The target is phage regulatory protein CII (CP76) from Rhodanobacteraceae, possibly a single domain of it.

Target sequence: MNVVDAAHATVHDYPGGAETLALRLGLQAGILRHKVNPTYDRNHLTLAEADRLMGITGDVRILHALAASHGFALTPLDQVAQQKEDDVTALVLELVERSGGLAGTVRESLADGVITHSESKDTSHAGHLVQDIVVRLVAAIARKVRRQ

Starting minibinder: SNTKLAEALAEALLEFIEKFVEILLELDDNEDSARTVIEKVEEATEKYEEKMEKLVEKSGSDDSDILQIAAQLIQFIRQINQIVVAALEKALN

All structures and binding changes here were predicted by a computational model, and none was observed experimentally.

## Design 1

The binder substitutions were F20->S, V21->A, D65->E and Q79->V. In helix 1, F20 had rested against target L95 and V134, and V21 against target V92. In helix 3, D65 had touched target I115, and Q79 had hydrogen-bonded to target Q131.

This ranked far worse than the start, which remained the current lead. No reliable pose emerged. Shrinking two neighboring hydrophobic side chains plausibly left a hollow in the interface, though the helix 3 changes could also have contributed.

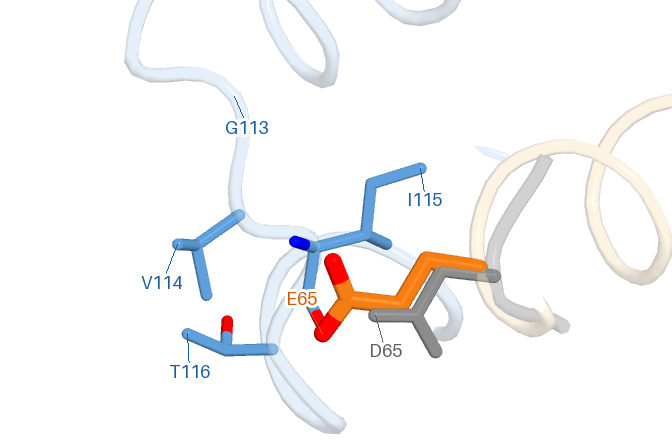
D65->E overlaid on the earlier pose near target V114, I115 and T116, with the old side chain gray, the new one orange and target residues blue. The close-ups each come from a single predicted structure, whose polar contacts are dashed; only those that persist from model to model count as bonds in the text.

## Design 2

A6->L, L13->F, V21->I and D28->E all lay in helix 1. On the target, A6 had touched L110, L13 had met L102 and A103, and V21 had met V92, while D28 had contacted I141 and formed a salt bridge with K144.

By the model, this design was far more likely to bind, and it became the current lead. L6 now also reached target V106 and S109, F13 lay against target S99 and L102, and I21 added target L95. E28 kept the salt bridge and touched target V88. Larger side chains probably filled out the greasy interface, although no single substitution can be credited.

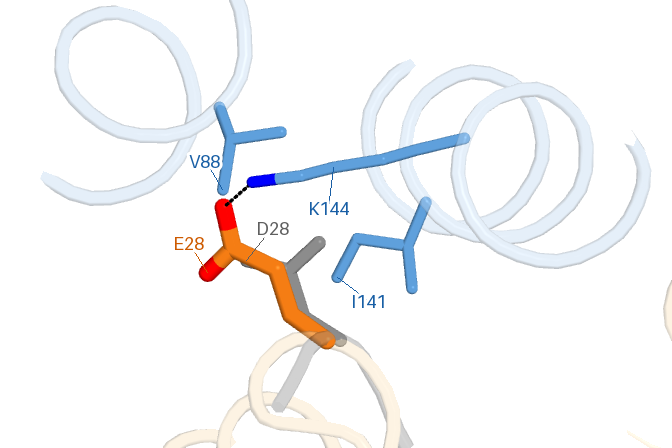
D28->E with target V88, I141 and K144.

## Design 3

Next came A10->W, I17->V and D65->L. A10 had sat against target A103, V106 and R107, I17 against target L95 and S99, and D65 against target I115.

The design ranked far worse and was discarded, with no dependable placement on the target. Tryptophan may not fit where an alanine lies so close to the target helix, and shortening I17 could have loosened the packing further.

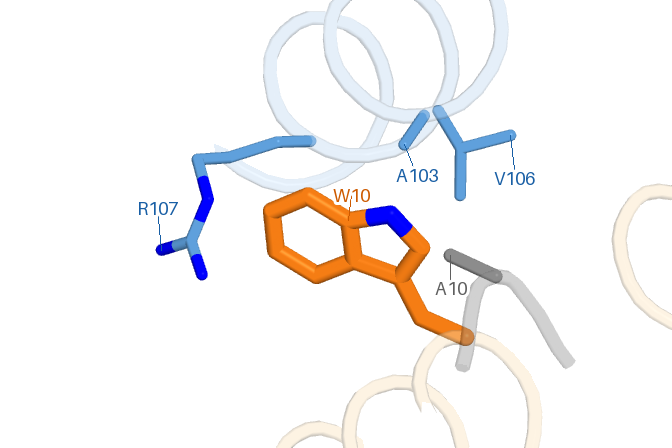
A10->W with target A103, V106 and R107.

## Design 4

This design combined F20->L, L27->I and A91->W. F20 had contacted target L95 and V134, L27 had covered target I141 and V145, and A91 had only grazed target A142 and R146.

Its ranking was essentially unchanged, so design 2 stayed the current lead. W91 spread across target L77, V80, A81, V138, A139 and A142 and hydrogen-bonded to the backbone of target L77. However, L20 only brushed target V134, and I27 lost target V145. Gains at the edge may have offset thinner packing along helix 1.

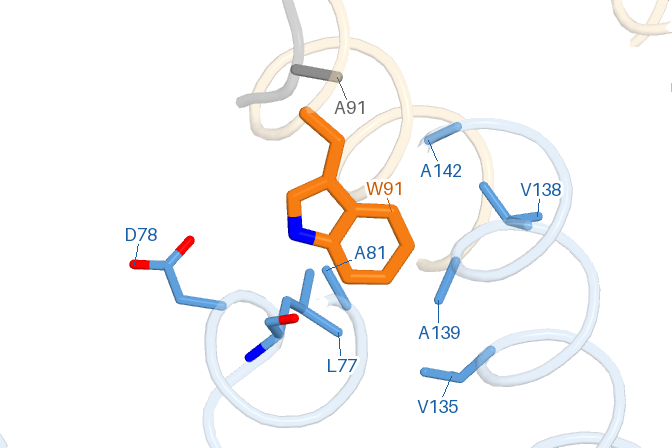
A91->W with target L77, A81, V138, A139 and A142, the old binder overlaid on the new pose.

## Design 5

The substitutions were E28->V, Q72->Y and A87->T. E28 had touched target V88 and paired with target K144. Q72 had made only glancing contact with target S120, T123 and S124, and A87 had sat on target V138.

The result ranked better and took over as the current lead. V28 gave up the salt bridge and leaned on target I141, Y72 settled against target T123, and T87 stayed on target V138. The tyrosine ring may have firmed up a loose region, while an exposed salt bridge is often worth little, but these effects were not separated.

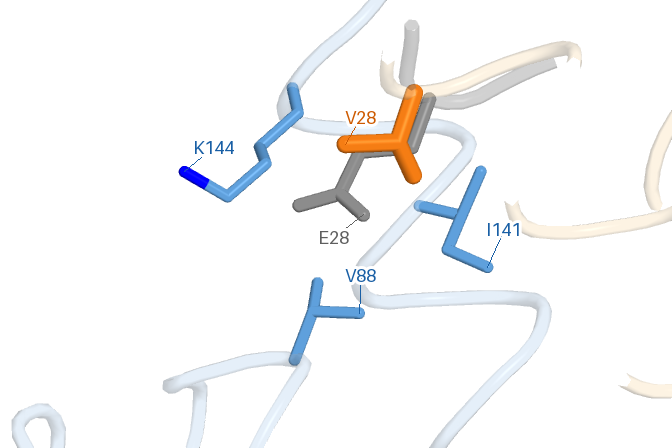
E28->V with target V88, I141 and K144.

## Design 6

V28->E restored the glutamate, alongside Q79->N and A91->Y. V28 had contacted target I141, Q79 had hydrogen-bonded to target Q131, and A91 had skimmed target A142 and R146.

The model found this about as likely to bind as the current lead, which was kept. E28 regained the salt bridge to target K144, Y91 lay over target A139, A142 and R143, and the shorter N79 hardly reached target Q131. Either these changes cancelled out or none of them mattered much.

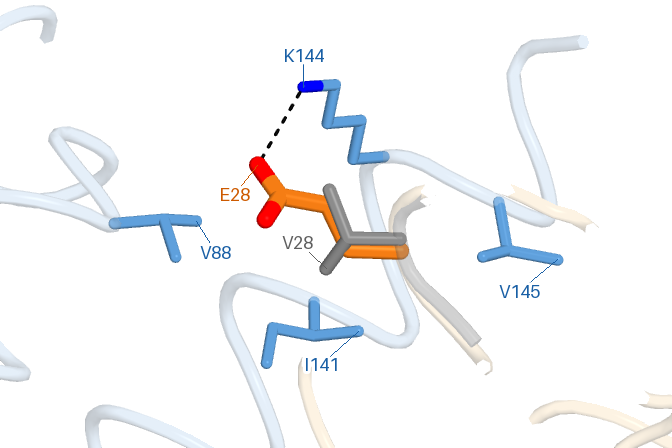
V28->E with target V88, I141, K144 and V145.

## Design 7

Here E7->M and A10->R accompanied I66->V and Y72->N. E7 and I66 had only brushed target L110 and I115, respectively. A10 had nestled against target A103 and R107, and Y72 against target T123.

Binding was far less likely by the model, and the substitutions were dropped. No trustworthy complex was predicted. Arginine at 10 would put both bulk and positive charge beside target R107, making it a likely culprit, though losing the Y72 ring may also have hurt.

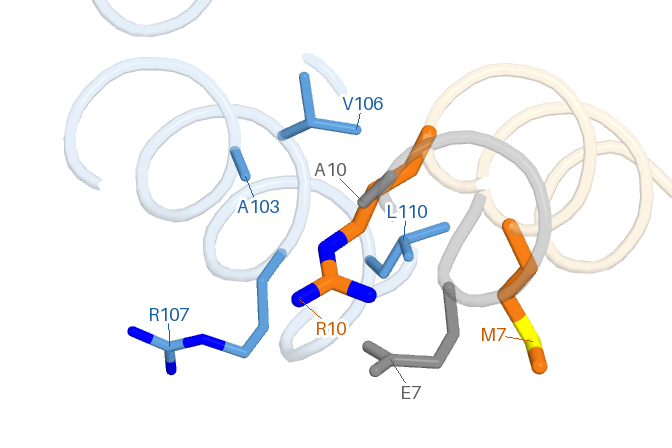
A10->R and E7->M with target A103, V106, R107 and L110.

## Design 8

N2->D, I83->N and A91->Y were tried together. N2 had lain at the fringe of target L110, I83 had packed against target V134 and V135, and A91 had lightly touched target A142 and R146.

This ranked level with the current lead and was not adopted. N83 lost target V134 but kept V135 and hydrogen-bonded to target Q131, while Y91 again covered target A139, A142 and R143. Position 83 seemingly tolerated a polar side chain because a polar partner was within reach.

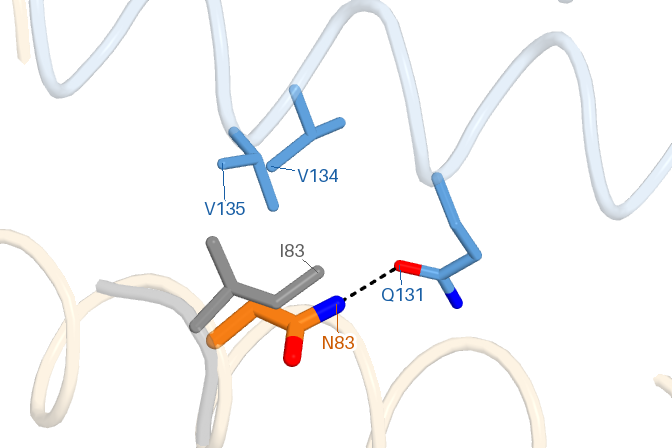
I83->N with target Q131, V134 and V135.

## Design 9

This design carried N2->S, F20->Y and L88->D. N2 had scarcely met target L110, F20 had bridged target L95 and V134, and L88 had rested on target V138.

It ranked worse, leaving design 5 in place. Y20 kept target V134 but lost L95, D88 made no lasting contact, and binder L24 came away from target L137. A hydroxyl and a carboxylate probably suited this hydrophobic stretch poorly, since both are costly to strip of water.

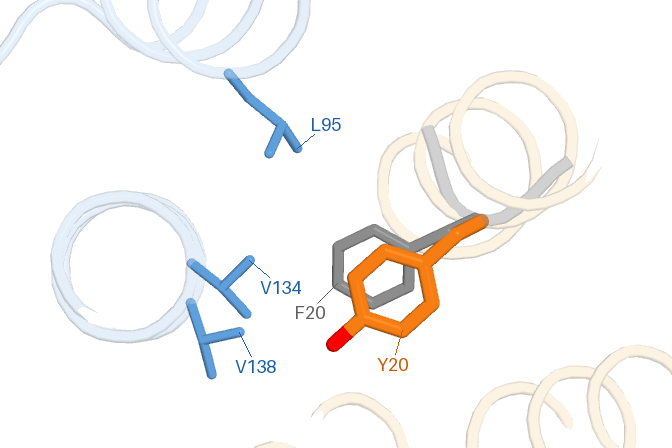
F20->Y with target L95, V134 and V138.

## Design 10

The changes were E7->S, D65->K and K90->Y. E7 had grazed target L110, D65 had touched target I115, and K90 had had no consistent partner.

The ranking hardly moved, and the current lead stood. K65 formed salt bridges with target D112 and E119 and hydrogen-bonded to the backbone of target L110, while S7 and Y90 stayed marginal. Lysine complemented this acidic patch, but solvent exposure may have limited the benefit, and binder T3, L6 and I83 lost some packing.

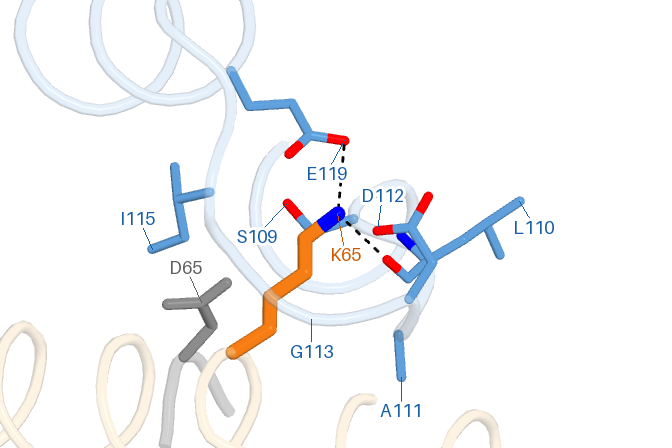
D65->K with target L110, D112, I115 and E119.

## Design 11

L6->V and E7->Q were joined by F76->E and A91->R. L6 had contacted target V106 and L110, and F76 had lain among target L102, G127, V130 and Q131. E7 had been near target L110, and A91 near target A142 and R146.

By the model, this was neither more nor less likely to bind, and it was set aside. V6 kept the leucine's partners, Q7 met target R107, and R91 packed beside target R146 despite their like charges. E76 lost target V130 but hydrogen-bonded to target Q131, and binder Y72 reached target L102. Together, those two gains may have compensated for the missing phenyl ring.

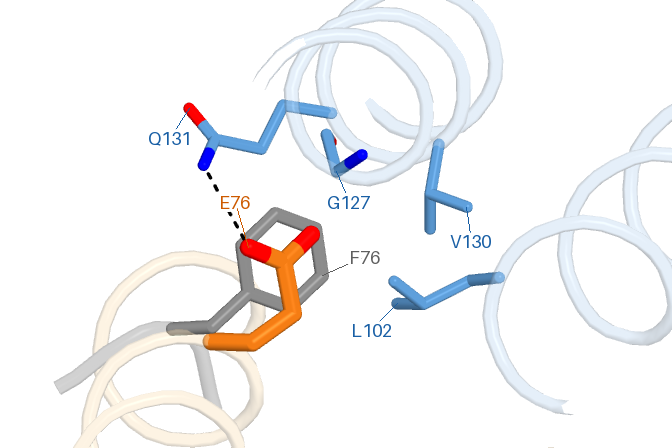
F76->E with target L102, G127, V130 and Q131.

## Design 12

This one paired N2->D with F76->I and Q79->N. N2 had skirted target L110, F76 had spanned target L102, G127, V130 and Q131, and Q79 had hydrogen-bonded to that same glutamine.

It ranked about the same, so the current lead held. I76 touched only target Q131, and N79 preserved the hydrogen bond. Binder Y72 and L73 picked up target G127 and L102, respectively, suggesting that neighbors could cover for a smaller residue at 76.

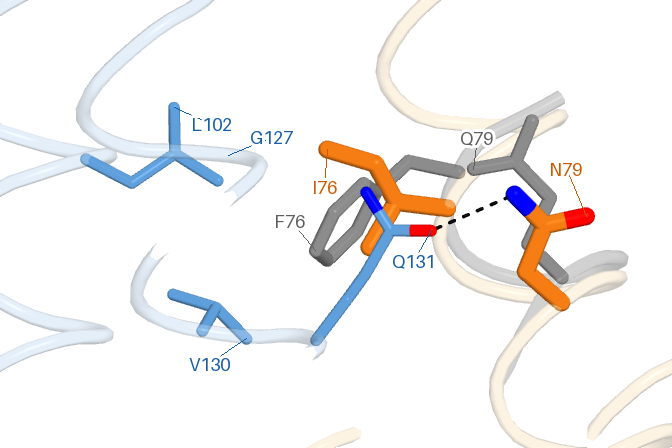
F76->I and Q79->N with target L102, G127, V130 and Q131.

## Design 13

L14->A, I69->L and I80->M all kept hydrophobic character. L14 had packed against target S99 and A103, I69 against target V106 and I115, and I80 against target V134.

The design ranked far worse and was not carried forward. The model could not place it with confidence, so the cause was unclear. Trimming L14 may have opened a gap, and the other two positions may depend on isoleucine's branched shape.

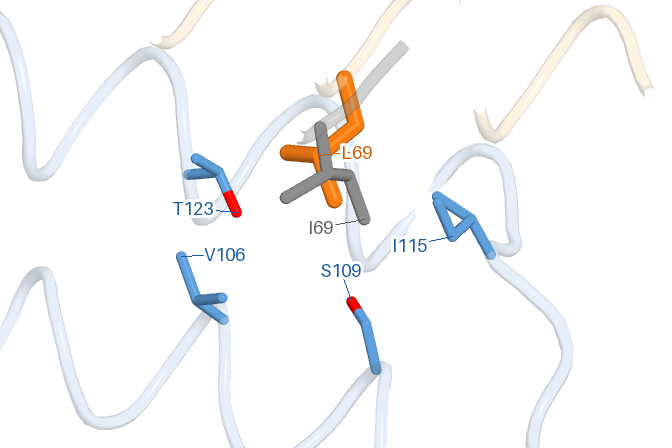
I69->L with target V106, S109, I115 and T123.

## Design 14

The substitutions were T3->A, V28->D, I83->R and T87->I. Their original target partners had been L110 for T3, I141 for V28, V134 and V135 for I83, and V138 for T87.

No real change in ranking followed, and design 5 was retained. A3 still touched target L110, D28 paired with target K144, R83 hydrogen-bonded to target Q131, and I87 added target V135. These positions appeared open enough to accept quite different chemistry.

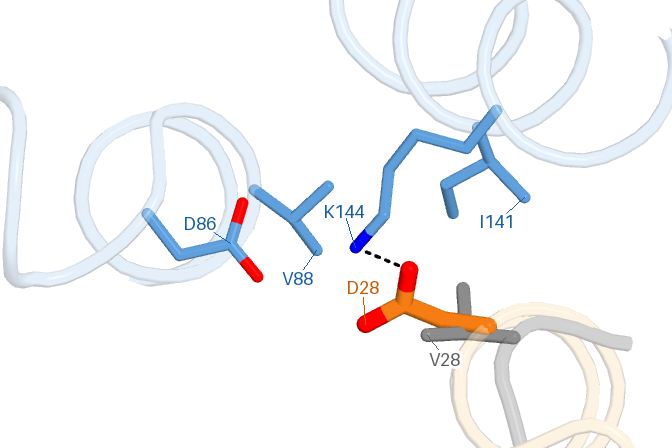
V28->D with target D86, V88, I141 and K144.

## Design 15

E7->K, A10->H, F20->W and L88->I were made together. E7 had lightly contacted target L110, A10 had faced target A103 and R107, F20 had met target L95 and V134, and L88 had met target V138.

The model judged this far less likely to bind and gave no convincing pose, so it was discarded. Crowding at 10, 20 or both was a plausible cause, and K7 may have been repelled by target R107.

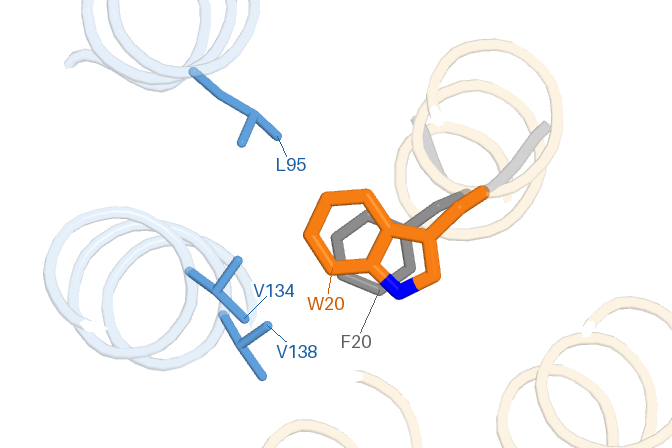
F20->W with target L95, V134 and V138.

## The overall result

Design 5 was the best, ranking far better than the start. It carried A6->L, L13->F, V21->I, D28->V, Q72->Y and A87->T.

Final sequence: SNTKLLEALAEAFLEFIEKFIEILLELVDNEDSARTVIEKVEEATEKYEEKMEKLVEKSGSDDSDILQIAAYLIQFIRQINQIVVATLEKALN

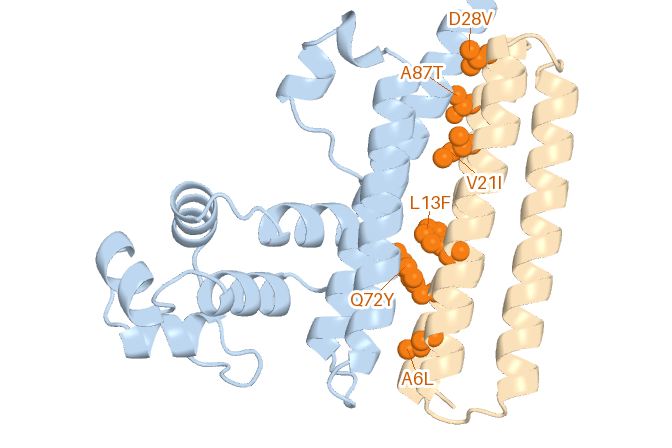
The final complex, with the target pale blue, the binder pale orange and side chains that differ from the start as orange spheres.

Although substitutions were always tested in groups, the predictions favored closely fitted hydrophobic packing from two binder helices. In helix 1, L6, F13, L14, I17 and I21 covered the target from L110 to V92, while L24 and L27 met target L137, I141 and V145. Position 20 appeared to suit phenylalanine or leucine. Position 10 seemed to need a small residue, since every design that enlarged it ranked far worse.

In helix 3, the predictions favored keeping I69 and L73 against target V106, Y72 against target T123, I80 against target V134, and L88 against target V138. Positions 76, 79 and 83 accepted polar side chains near target Q131. Extra salt bridges from 28 or 65 and bigger residues at 91 brought no net predicted gain. The changes to avoid, by the model, were bulk at 10, a polar or oversized residue at 20, charge at 88, and trimming the central hydrophobic side chains of helix 1.